The target is an acyl carrier protein from the Streptomycetaceae, a type of small protein that ferries growing acyl chains between enzymes.

Target sequence: MTETRNEVTRPSMTREEIVRALSDIVRDVTDLPSERIDENKAFVADLELDSLRMVQIVVAAEDRFGVTISEEKAWELRTVADAVTWIQDALEPAATHPEHRSRTAGPATSPATGDDR

The site is a largely helical surface running from D50 to W75, together with the target's tail, A112 to R117. The binder is an antibody Fv, numbered sequentially along each chain. Every structure and binding outcome here comes from computation, not measurement.

Starting design: VH: QVQLVQSGAEVKKPGSSVKVSCKASGYTFTRYGTHWVRQAPGQGLEWMGIIIVGYGTLYYNQRFKGRVTITADESTSTAYMELSSLRSEDTAVYYCARSRLLRLILGYWGQGTLVTVSS VL: DIVMTQTPLSLSVTPGQPASISCRSSQSLLMSGNNYMLHWYLQKPGQSPQLLIYKASNYYSGVPDRFSGSGSGTDFTLKISRVEAEDVGVYYCMQMVQTPFTFGQGTKLEIK

Predicted starting complex, target first:
């Protein structure tokens, strides 16, 4: 009888849970009504977010999900669904996604240039 | 390495315009913000605006309403700031500075461009 | 606009002694979680500003560990544990939580 999956302390989230959590972040940042926010919405084209609101959403998502979103990846996540899918993949423990591993939920003293590379 | 090189000093008459350039190198220009900040002689720093080409982002400090225009030429990786209807109080050193998209911090600055508006 | 108020505006320090600079904002600088968008810059004589501390307490690359930042909400502090001759210049706090981004008035640090 193998029970090791039940002892993993990392949160396991369903896609639906990730959608709800990310939509809450978007709502908190934008004050948009919840019926305006769903998976199919593009952050810029549909939700009309500016770059500052996008930074707020990215930072909040990193904190909420314990992930690190690179500059290049942030550019590619156009819709809520794109972000949800990426977060879901990043929370997966499989070795096929090593660059999605959280590198820095670390100390406040980390140099910014370490992240510029 | 990241570098921001600005155009040379200018002397202008009141009522004219000035256009300062900021040539970027060592990074993907369209993925970072270019800010403009000025400093009048003996005074503090004043933020004027930002452009992020890759996101189509353009914000101005409303203090300069209608007088400042920020543009960029992606092909030369050069940002521009144009200030019109110049007054003597616009005499300042004008800086460009780069911010990271996900970390709004001004880590790299140009050398500054002195603009003198003589009345 | 968010008003940034620095105290003191001028500071004269004996080499090797500590220095402390306060920055107060007219409203919270929290962006999300514990991310305060408050940055500290040093402008040495004749130079462009250079970043020292970002997001209230994080060291920028190459900054000596005698510099430290702290604070939350609307009240922030930059400390220099032992002032050196190279620390002379004007220190600015800056908020980047909402446009227009704004600076404090500056604190001039001199060696006496």

What does heavy-chain L102E+L104Y do to the starting design?

Prediction: The variant is expected to be a weaker binder. Two CDR-H3 leucines give way to an acid and a larger aromatic. Neither design can be placed reliably on the target, so contacts cannot explain the loss.

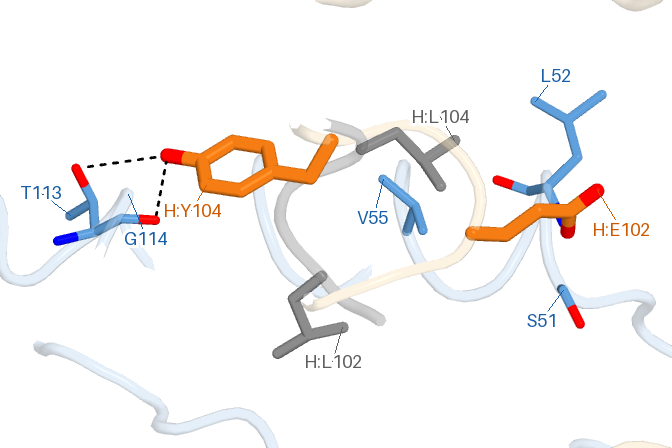
Heavy-chain L102E+L104Y near target L52, V55 and T113, with the old binder laid onto the new pose, old side chains gray, new ones orange and target residues blue. The close-ups each come from a single predicted structure, whose polar contacts are dashed; the text counts only contacts that most of the models share.

How does light-chain S32Q+Y59R+Y60F fare?

Prediction: Predicted affinity falls. The changes lengthen a polar side chain in CDR-L1, and add a positive charge and remove two hydroxyls in CDR-L2. The binding geometry remains uncertain.

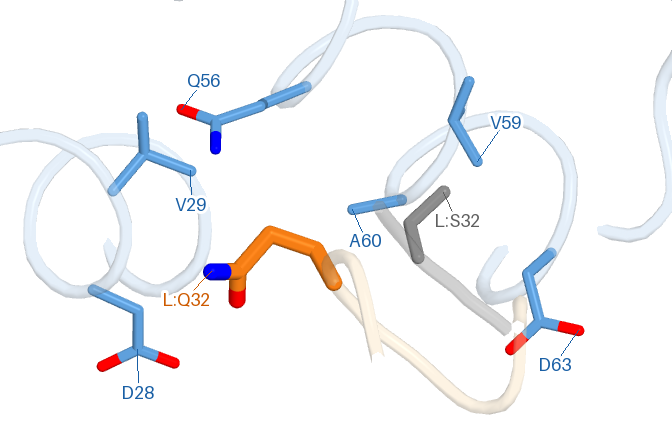
Light-chain S32Q near target Q56, V59, A60 and D63.

What about heavy-chain R98N with light-chain M31T?

Prediction: This is a predicted loss. CDR-H3 gives up a positive charge and CDR-L1 a flexible hydrophobic side chain, with no dependable structure to show which matters.

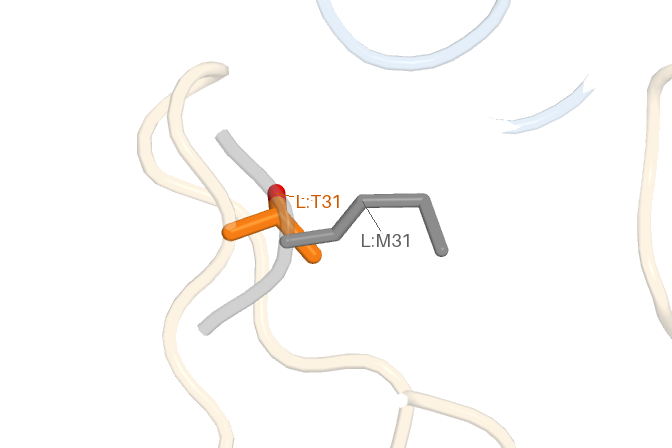
Light-chain M31T, with the old binder laid onto the new pose and no target residue close enough to draw.

What happens with heavy-chain Y55L+R103G+I105A?

Prediction: The variant is predicted to bind more weakly. One side chain in CDR-H2 and two in CDR-H3 shrink or disappear, though their contacts are unresolved.

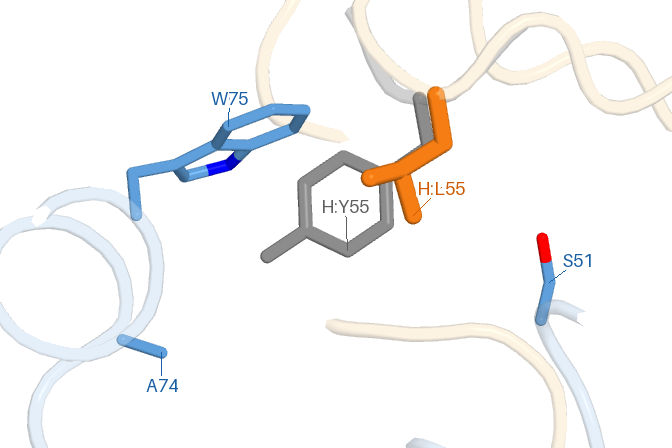
Heavy-chain Y55L near target S51, A74 and W75.

How does heavy-chain T57S+L101N with light-chain F101V compare?

Prediction: Predicted affinity drops. Each change removes nonpolar surface, from CDR-H2, CDR-H3 and CDR-L3 respectively, but the modelled complex is too uncertain to confirm that as the cause.

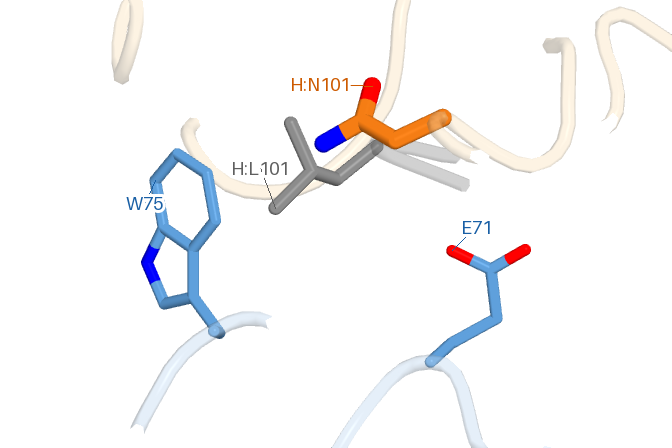
Heavy-chain L101N near target E71 and W75.

What comes of heavy-chain T34S+Y55L?

Prediction: Expected binding stays about the same. Trimming a methyl group in CDR-H1 and replacing the CDR-H2 ring with leucine leaves the antibody's placement unsettled.

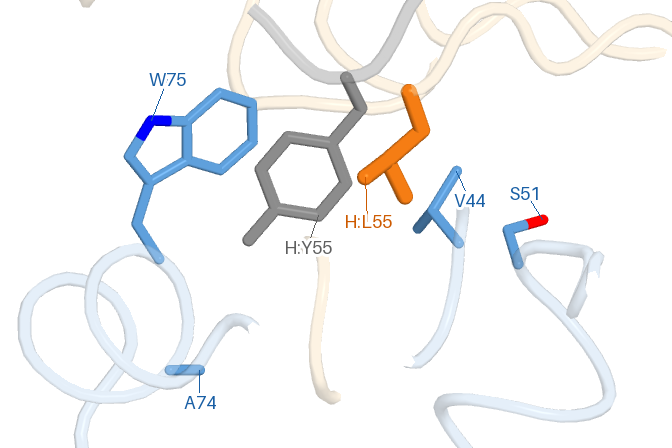
Heavy-chain Y55L near target V44, S51, A74 and W75.

What does light-chain S32W do?

Prediction: It gives a predicted loss. Both steps that enlarge this CDR-L1 serine fare worse, which may reflect a preference for a small residue, although there are no trustworthy contacts to check.

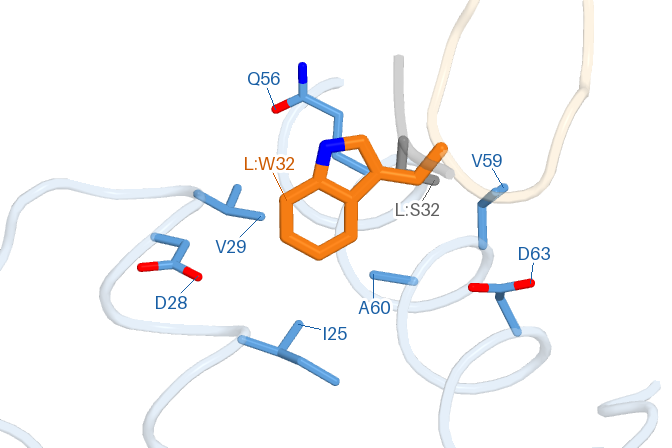
Light-chain S32W near target V29, Q56, V59 and A60.

And heavy-chain Y55L alone?

Prediction: Predicted affinity is essentially unchanged. In a design with no well-defined binding mode, leucine and tyrosine do about equally well here. The start remains the best design so far.

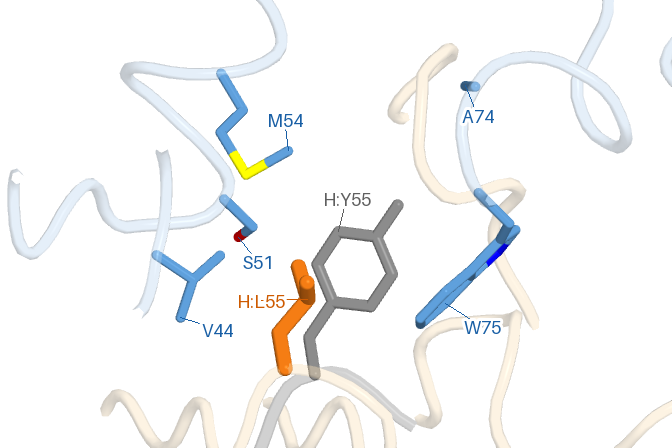
Heavy-chain Y55L near target V44, S51, M54 and W75.

What follows from heavy-chain L102F with light-chain Y54A+Y59H?

Prediction: The variant is predicted to bind more tightly and becomes the best design so far. A well-defined complex now emerges. Heavy-chain F102 nestles among target M54, V58, E71, A74 and W75, a largely nonpolar patch suited to its ring, and its backbone hydrogen-bonds to E71. Light-chain A54, in the framework, makes no lasting contact, while light-chain H59 grazes target T113. All three changes carry forward, and none can be credited alone.

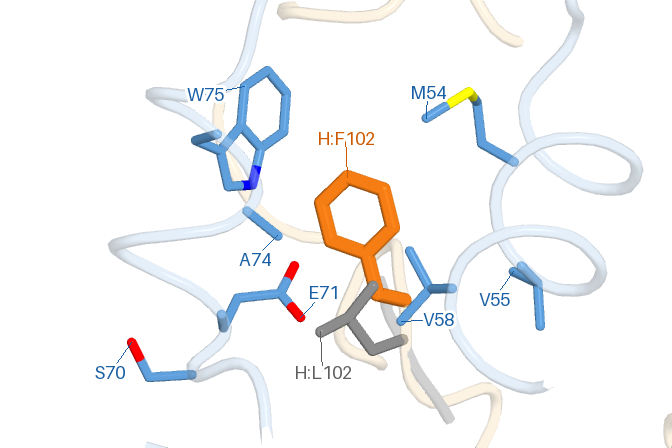
Heavy-chain L102F among target M54, V58, E71, A74 and W75.

How does this design respond to heavy-chain G54L with light-chain G33R?

Prediction: Predicted affinity falls sharply. The heavy-chain glycine only brushes target W75, and the light-chain one target D63, yet replacing them leaves no reliable placement. Arginine might seem a natural partner for D63, but one or both loops may need glycine's small size or backbone freedom.

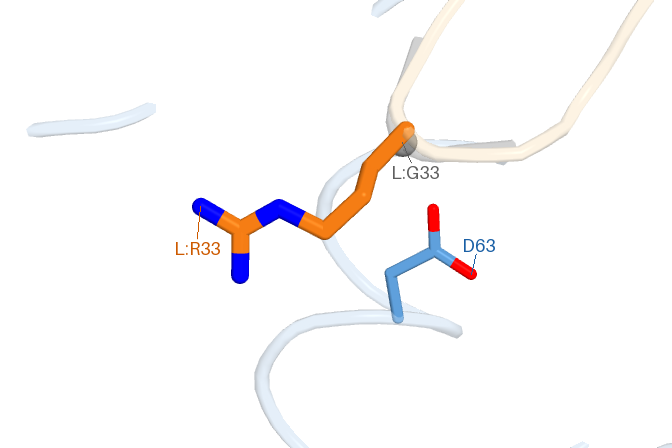
Light-chain G33R near target D63, with the variant laid onto the earlier design's pose.

What is the effect of light-chain T99W?

Prediction: This is a large predicted gain, and the change is kept. Threonine in CDR-L3 scarcely reaches target L52, whereas tryptophan lies against it and hydrogen-bonds to target D50. The indole probably suits this spot because it offers both a broad nonpolar face and a hydrogen-bond donor. Other contacts shift: heavy-chain F102 picks up target V55 and heavy-chain I105 meets target D116, while heavy-chain Y55 and Y59 let go of target D50.

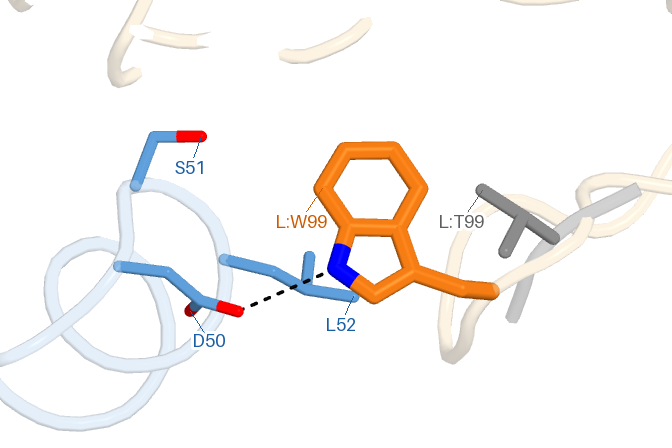
Light-chain T99W beside target D50, S51 and L52.

Where does heavy-chain Y55L+I105A with light-chain A54Y lead?

Prediction: The variant is expected to be a much weaker binder. Heavy-chain Y55 covers target V44, S51, M54 and W75, and leucine keeps only S51 and W75. Heavy-chain A105 loses isoleucine's contact with target D116. The restored light-chain Y54 rests on target A112 and hydrogen-bonds to its backbone, but the lost packing may outweigh this. Y55L is neutral in the starting design, so either it matters only in the settled complex or the other changes are responsible.

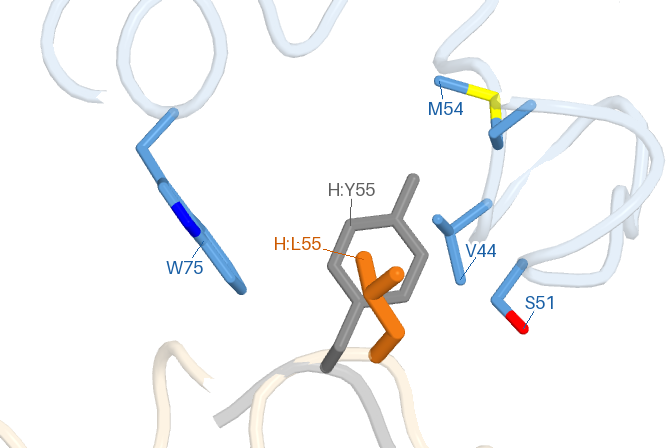
Heavy-chain Y55L beside target V44, S51, M54 and W75.

What about heavy-chain F102L with light-chain Y36N?

Prediction: Predicted affinity rises, making this the best design so far. Heavy-chain L102 gives up target M54, V55 and W75 but retains V58, E71, A74 and the backbone hydrogen bond. Neighbouring heavy-chain R103 gains a backbone hydrogen bond to target E71 and a salt bridge with target D116. Light-chain position 36 has no persistent contact before or after, so any effect it has is probably indirect. The two changes cannot be separated, but the ring at heavy-chain 102 appears dispensable.

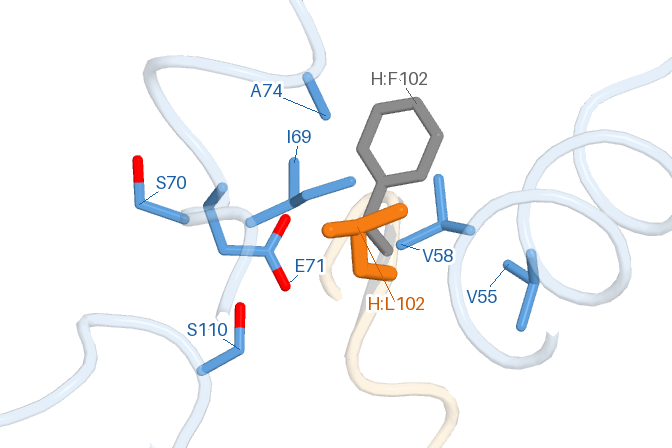
Heavy-chain F102L near target V55, V58, E71 and A74.

How does heavy-chain R31N+Y55Q with light-chain N58R fare?

Prediction: It is predicted to bind far more weakly. Heavy-chain R31 leans on target W75, whereas asparagine only skims target E71 and E72. Heavy-chain Q55 keeps W75 but loses target V44, S51 and M54. Light-chain position 58 makes no stable contact either way. New salt bridges appear elsewhere, which suggests that added charge pairing does not make up for thinner packing around W75.

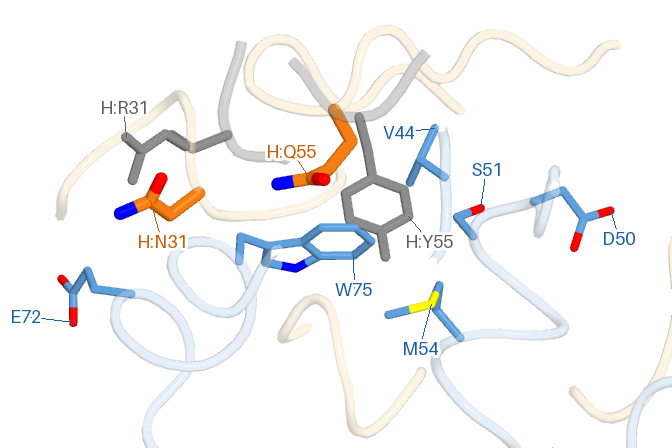
Heavy-chain R31N+Y55Q near target V44, S51, M54, E72 and W75.

What does heavy-chain I52V do?

Prediction: Predicted affinity holds about level, and the change is not kept. The shorter valine loosens CDR-H2's contact with target W75. Meanwhile heavy-chain Y32 hydrogen-bonds to the backbone of target R117 and heavy-chain L102 reaches target V55, perhaps compensating.

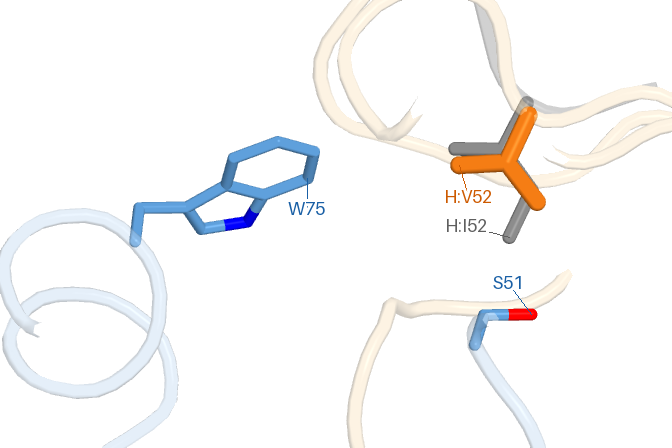
Heavy-chain I52V near target S51 and W75.

What happens with light-chain F101M?

Prediction: The result is a large predicted loss. Phenylalanine in CDR-L3 presses against target L52, while methionine finds no consistent contact. Heavy-chain T57 also loses a hydrogen bond to target S51, and heavy-chain R98 loses its hydrogen bond and salt bridge to target D116. The rigid ring may therefore brace the wider interface.

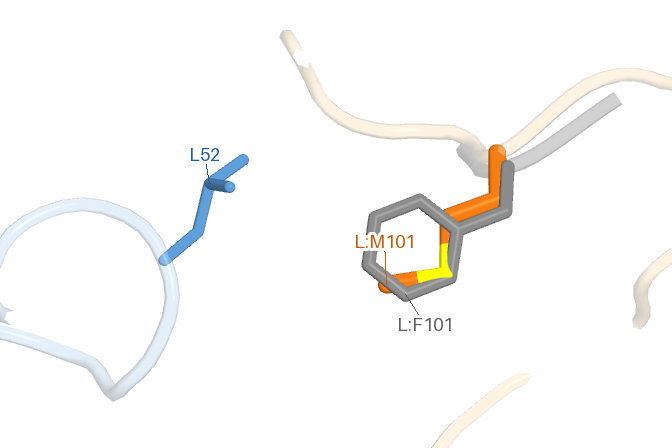
Light-chain F101M beside target L52.

How does light-chain N58T compare?

Prediction: Binding is expected to be much the same, so asparagine stays. It has no steady partner on the target, and threonine merely grazes target A112, consistent with a position on the rim of the interface.

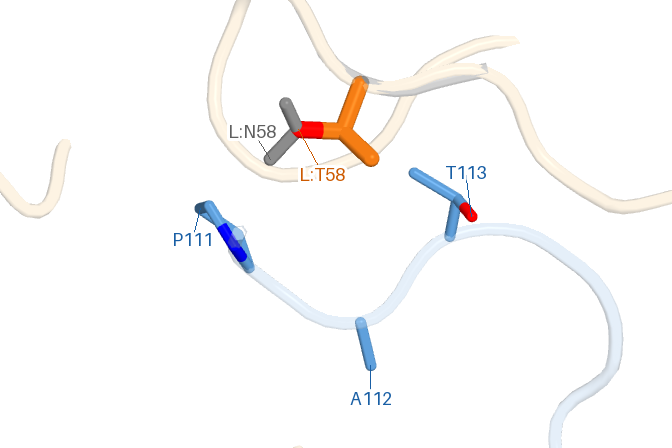
Light-chain N58T near target P111, A112 and T113.

The best design overall carries light-chain Y36N+Y54A+Y59H+T99W, with heavy-chain position 102 back at its original leucine. It is predicted to bind far more tightly than the start, through a confidently modelled interface.

Final design: VH: QVQLVQSGAEVKKPGSSVKVSCKASGYTFTRYGTHWVRQAPGQGLEWMGIIIVGYGTLYYNQRFKGRVTITADESTSTAYMELSSLRSEDTAVYYCARSRLLRLILGYWGQGTLVTVSS VL: DIVMTQTPLSLSVTPGQPASISCRSSQSLLMSGNNNMLHWYLQKPGQSPQLLIAKASNHYSGVPDRFSGSGSGTDFTLKISRVEAEDVGVYYCMQMVQWPFTFGQGTKLEIK

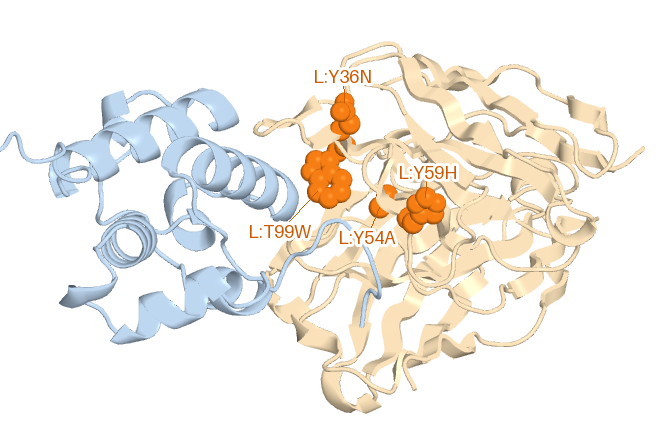
The whole final complex, with the target pale blue, the binder pale orange and side chains that differ from the start as orange spheres.

So what does this target want from a binder? The predictions favor aromatic side chains around target L52 most clearly: tryptophan at light-chain 99, which also hydrogen-bonds to target D50, and phenylalanine at light-chain 101. Each is supported by a single change. Around target W75 they favor broad packing from heavy-chain R31, I52, Y55 and L101, with valine tolerated at 52. Nearby, heavy-chain T57 hydrogen-bonds to target S51, and a hydrophobic residue at heavy-chain 102 covers target V58 and A74.

In the modelled complex, the acidic tail pairs with positive charge, as heavy-chain R98, R100 and R103 all form salt bridges with target D116. Light-chain M31 and S32 cover the helix around target V59. Of these positions, only S32 is changed in isolation.

The predictions argue against methionine at light-chain 101, a bulky residue at light-chain 32, and large side chains placed together at heavy-chain G54 and light-chain G33. They also disfavor combinations that strip packing from around target W75 or shorten the side chains that reach target D116.